# Editing a nanobody against YlqD

The starting design is a nanobody directed at the YlqD protein of Salsuginibacillus.

Target sequence: MKIKKQAVVKQVLTPSYREKLNEELETKRRRLQTEIEQLEFQLQQRIKENSDPKRRRFLKEKYEKEMKERKEKIERSSFQASRIEALPDDTELPVDRVDVEAHVEVGDVWDDVYQEDEIIVEDGRVKAIRKRGET

Starting nanobody: QVQLVESGGGLVQAGGSLRLSCAASGYTSDILDMGWYRQAPGKERELVAGIIIATDTTYYADSVKGRFTISRDNAKNTVYLQMNSLKPEDTAVYYCAALTLFELFDDYWGQGTQVTVSS

The two are predicted to dock like this:
Amino acid sequence: MKIKKQAVVKQVLTPSYREKLNEELETKRRRLQTEIEQLEFQLQQRIKENSDPKRRRFLKEKYEKEMKERKEKIERSSFQASRIEALPDDTELPVDRVDVEAHVEVGDVWDDVYQEDEIIVEDGRVKAIRKRGET
Amino acid sequence: QVQLVESGGGLVQAGGSLRLSCAASGYTSDILDMGWYRQAPGKERELVAGIIIATDTTYYADSVKGRFTISRDNAKNTVYLQMNSLKPEDTAVYYCAALTLFELFDDYWGQGTQVTVSS
């Protein structure tokens, strides 16, 4: 009888993969910085269109909240970068889960059948497939 | 899909000790590292201590080195921060954080636990 289970995909932290991760974080940071600049520009335009002090205060608070949220995301991306930098080379990093098929027969040990498999990928190639908990 | 719950915060006199706990649940095998961060009123959130799960390698901010110790219980997916020789400047909300790479650079944060050190 066939059942579905999951396998965890792990990427080996090679110099190439480390560079890819850092590039993706930098792209995220730059996008957020651009969004902050756009919000600042939009706020200035909206203030020009409104002379009422209560309306101006509301607009400022609204836009400053949006900008603060993006500044916090930039700060968190710096924490993420530092944590990734601290990881040792060749660490196997869990990055995804995929569906796989398993065959189950009468008499099988259930935990052995349902145990997650690990698919180890190194620079685009499957390096190993093993059961979770095996080294 | 990781959930973090902090506990162990409170009020303590300077020179005292507290132990914070962070219990992780959900897809805990996806966690690459766990750590403690803190934020005092009007200040930016800052690293306190962290541990890399694969190697049990620990790291600390200079301001807490020698006073704080991070550790974990593998069986319970729980990370501890032992805080000794507490100072008023250690007063902050302490957050547990976990890093995963699922959906590119996911991190997970607890709700925070208040630590107040009176002089």

Residues are numbered sequentially along each chain, not by an antibody scheme. All structures and binding effects here are computed, so treat them as plausible estimates rather than measurements.

The nanobody lies across the target's helices and a neighbouring strand. In CDR3, L101 and F105 rest against the target's L21, while L101 and F102 cover the strand from L93 to D96. In CDR1, D30 and D33 form salt bridges with the target's R97 and R83. The framework joins in, with Y37, R45 and W109 against the target's F79.

Each variant is compared with the running best, initially this design. Edits always refer to binder residues.

## Y27W

Y27W modifies CDR1, and the predicted affinity falls. Y27 only grazes the target's Q6 and R97, and with tryptophan the binder has no reliable placement. The larger ring may be hard to accommodate, though such faint contacts explain little.

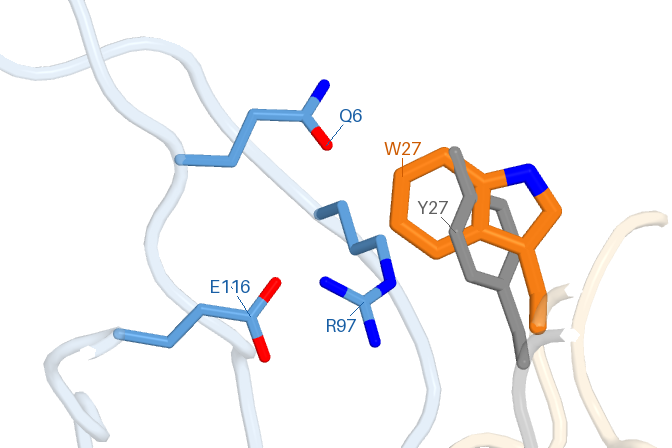
Y27W near the target's Q6, R97 and E116, with the old side chain gray, the new one orange and target residues blue. Here and below, any dashes link polar atoms that lie close in one sampled model; the text counts only contacts that most of the models share.

## F102D

In the model, F102D appears to compromise binding severely. The CDR3 phenylalanine lies over the target's P94, V95 and D96, whereas the aspartate variant finds no dependable binding position. The edit removes a broad nonpolar surface and puts a negative charge near D96, and either could be costly.

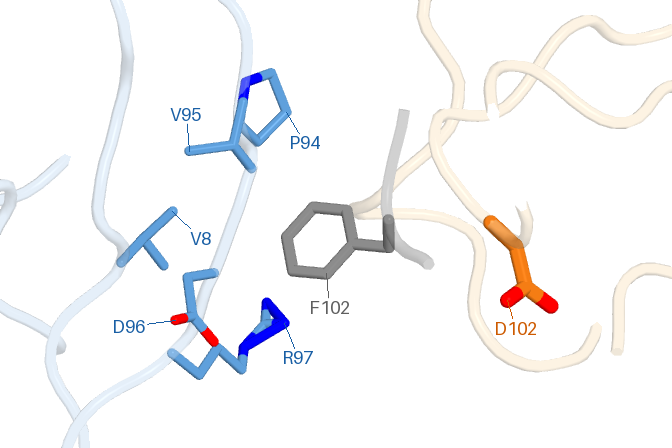
F102D beside the target's V8 and P94 to R97.

## S29P

S29P reads as a loss for predicted binding. S29, in CDR1, hydrogen bonds to the target's R97 and R132; with proline, the complex is uncertain. Proline has no hydroxyl or backbone NH and restricts the loop, so lost bonding or altered shape may be responsible.

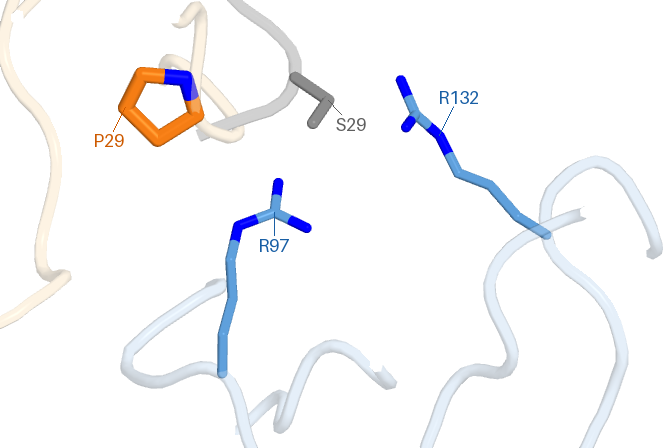
S29P laid onto the earlier design's pose, with the target's R97 and R132.

## D33G

Against the running best, D33G is predicted to be much weaker. D33 lies against the target's R83 and pairs with its charge. Glycine can do neither, and no trustworthy arrangement emerges. An acid here probably helps locate CDR1, although glycine may also loosen the loop.

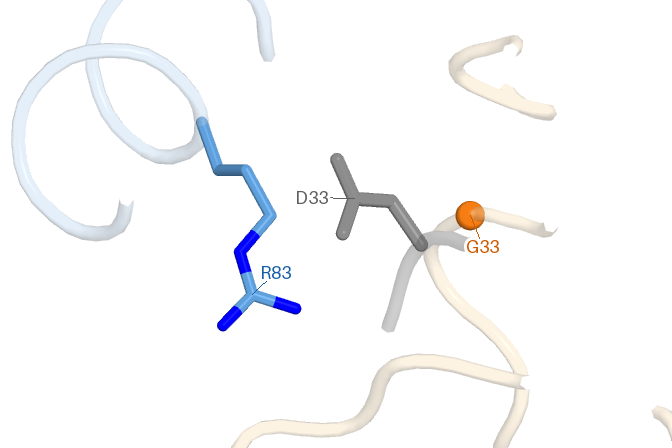
D33G opposite the target's R83.

## D107E

For D107E, the computed verdict is far better. In CDR3, D107 touches and hydrogen bonds to the target's Q80. Glutamate, one methylene longer, instead forms a salt bridge with the target's R76.

The whole binder also shifts. Its S29 trades the target's R132 for E116, and its Y37 meets R76. There are apparent costs: the binder's L32 leaves L93, its D33 no longer rests against R83, and its E44 approaches the like-charged E72. The gain may therefore reflect the new seating as much as the salt bridge. D107E is carried forward.

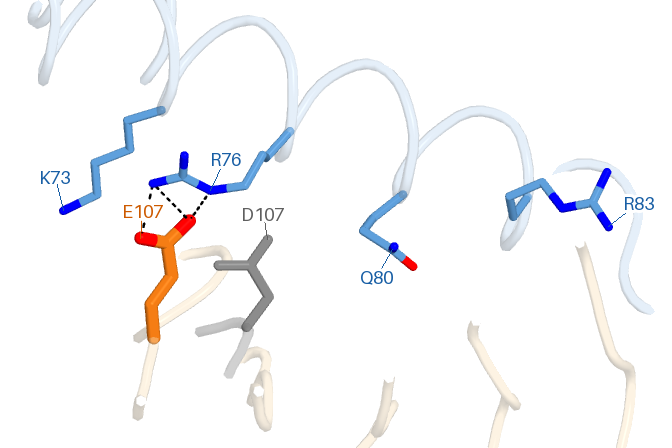
D107E among the target's K73, R76, Q80 and R83.

## L101R

If we introduce L101R, we see much looser predicted binding. The CDR3 leucine sits against the target's L93 and V95, and with arginine the binder is no longer placed convincingly. This nonpolar patch likely suits a compact hydrocarbon and offers little compensation for burying a long, charged side chain.

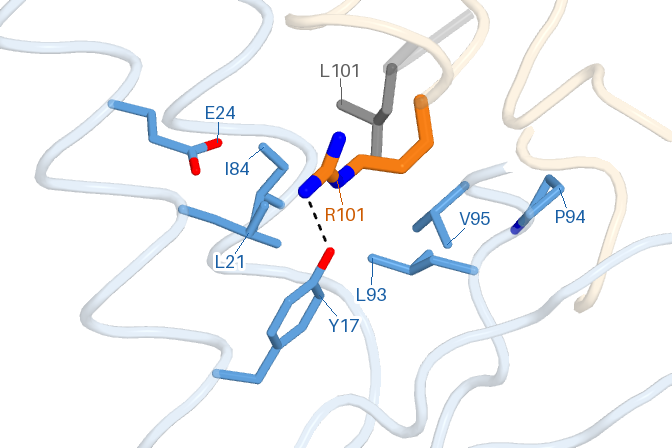
L101R amid the target's Y17, L21, E24, I84, L93, P94 and V95.

## I31T

With I31T in CDR1, the modelled affinity drops sharply. I31 merely brushes the target's P94, yet the threonine variant has no well-defined binding position. The contacts do not explain this; perhaps isoleucine supports the loop's own shape.

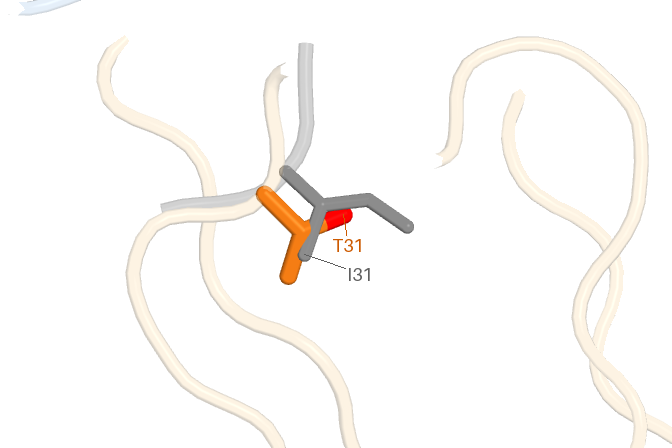
I31T, with no target residue close enough to be drawn.

## D33E

By the prediction, D33E appears to boost binding. In the shifted pose, D33 has no consistent partner on the target. Glutamate restores the salt bridge with R83, although the binder's L47 loses contact with the target's F79.

Read alongside D33G, this suggests that the position needs an acid able to reach R83, and that the necessary length depends on how the binder sits. The running best is now D107E + D33E.

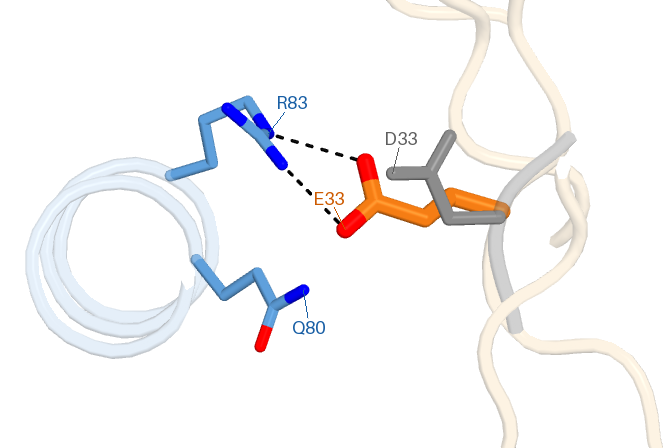
D33E near the target's Q80 and R83.

## L104E

L104E counts as a gain for predicted binding. In CDR3, L104 hydrogen bonds through the backbone to the target's K28. Glutamate keeps that bond and adds a salt bridge to the target's R31, plausibly making better use of a basic neighbourhood than leucine can.

Nearby contacts adjust. The binder's E33 gains a hydrogen bond to Q80, its L101 meets L21, and its F105 meets E24. Meanwhile its L99 and E107 let go of Q80, and F105 leaves I84. L104E joins the running best.

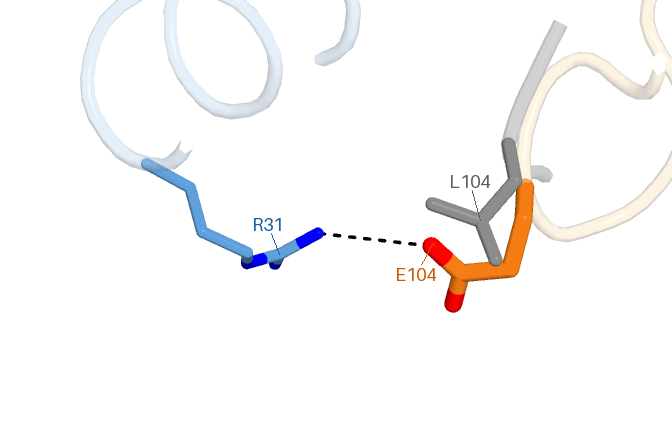
L104E with the target's R31.

## F102Y

Set beside the running best, F102Y is weaker in the model. F102 now spans the target's P94 through R97, while tyrosine touches only D96. The binder's L99 and E107 regain the target's Q80, but its E33 loses the hydrogen bond there and its L101 leaves L21.

Keeping the ring appears less damaging than substituting aspartate. Still, both results suggest that this stretch of strand prefers a side chain without a polar tip.

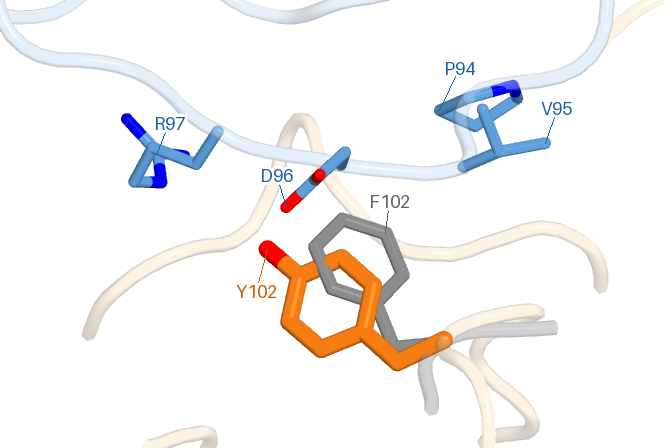
F102Y along the target's P94, V95, D96 and R97.

## D30N

The predicted call on D30N is worse. Asparagine, similar in size but neutral, still touches the target's R97 but cannot keep the salt bridge. The binder's F102 also loses P94, V95 and R97, while its E33 gains contact with R83. The charge pair in CDR1 may thus help hold CDR3 against the strand.

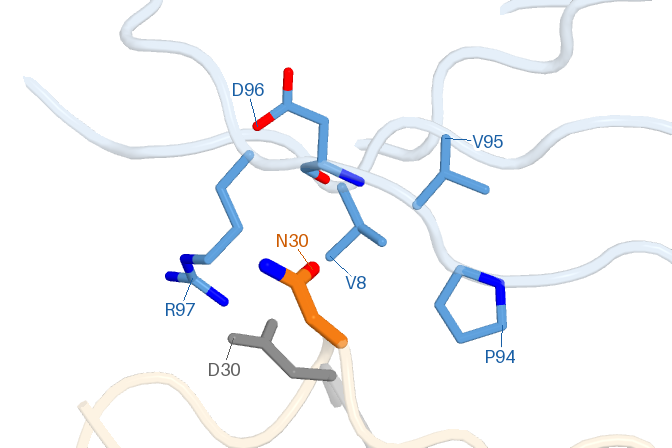
D30N near the target's V8 and P94 to R97.

## Y27E

Introduce Y27E, and predicted binding holds about steady. In the current pose, Y27 hydrogen bonds to the target's Q6 and rests against both Q6 and R97. Glutamate gives up Q6 but stays against R97 and forms a salt bridge with it.

The exchange seems roughly even, so a new salt bridge need not be a net gain. Y27 stays in the running best.

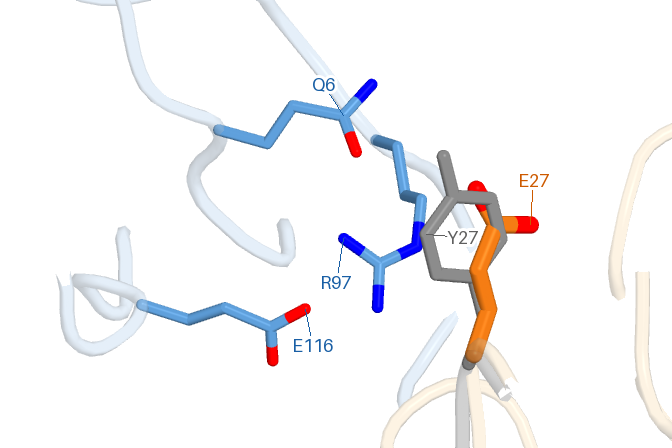
Y27E beside the target's Q6, R97 and E116.

## E107D

E107D returns this position to aspartate, and the expected affinity falls steeply. Both acids form a salt bridge with the target's R76, but the binder moves. Its F102 meets L21 and its F105 meets V95 and D96, while its E44 leaves K68 and the like-charged E72 and E75.

Neither the surviving bridge nor the relief of repulsion would suggest such a loss. Since glutamate is favored in both backgrounds, its length probably lets it reach R76 while the rest of the binder stays well seated.

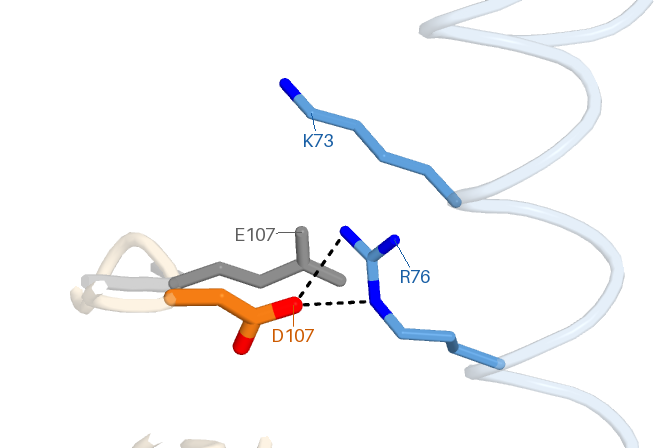
E107D with the target's K73 and R76.

## Y59D

The modelling suggests that Y59D compromises binding. Y59, in CDR2, lies against the target's R83 and hydrogen bonds to it. Aspartate replaces this with a salt bridge, while the binder's E33 gains contact with R83 but loses its hydrogen bond to Q80.

Because E33 already pairs with R83, another acid may add less than the aromatic surface it removes.

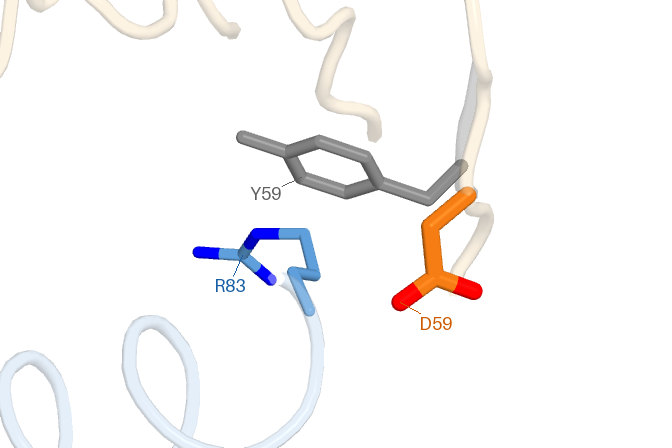
Y59D next to the target's R83.

## L101Y

L101Y amounts to a large loss for predicted binding. Leucine nestles against the target's L21, L93 and V95, whereas tyrosine only skims P94, V95 and R97. The binder's L32 also loses the target's I84, and its E33 loses the hydrogen bond to Q80.

Arginine and tyrosine are both larger and more polar than leucine, so the site probably selects for size as well as hydrophobicity.

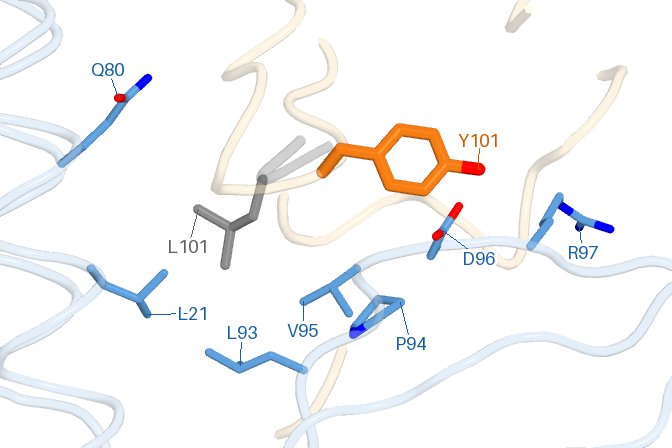
L101Y amid the target's L21, Q80 and L93 to R97.

## The overall best design

The best design carries D33E + L104E + D107E. It is predicted to bind far better than the start, with a confidently modelled interface.

Final nanobody: QVQLVESGGGLVQAGGSLRLSCAASGYTSDILEMGWYRQAPGKERELVAGIIIATDTTYYADSVKGRFTISRDNAKNTVYLQMNSLKPEDTAVYYCAALTLFEEFDEYWGQGTQVTVSS

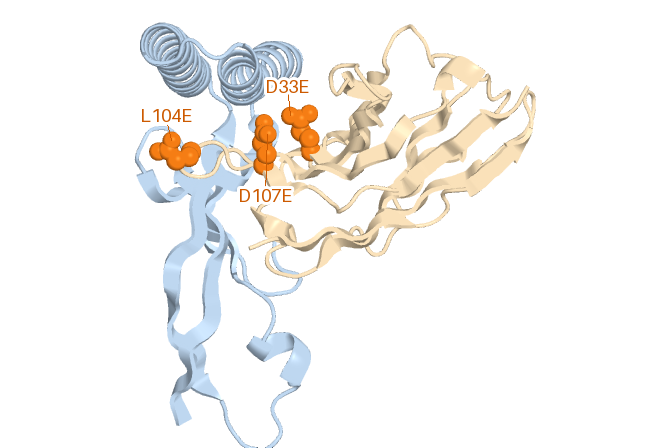
The final complex, with the target pale blue, the binder pale orange and the side chains that differ from the start as orange spheres.

## What this target wants from a binder

The predictions favor a nonpolar centre flanked by acids. At the centre, the binder needs a compact hydrophobe, L101, against the target's L21, L93 and V95, and a plain aromatic ring, F102, along P94 to R97. The binder's F105 covers the adjacent helix from L21 to K28, though no variant tests it.

Around that centre, the target's arginines are the favored partners. The binder's D30 pairs with R97, E33 with R83, E104 with R31 and E107 with R76. Reach appears to matter as well as charge, since glutamate outperforms aspartate at 33 and 107. The predictions also favor keeping Y59 against R83, and S29 and I31 in CDR1. Position 27 accepts tyrosine or glutamate.

They disfavor larger or polar residues at 101, polar groups at 102, loss of the acid at 30 or 33, and aspartate at 59 or 107. In CDR1, they also argue against tryptophan at 27, proline at 29 and threonine at 31.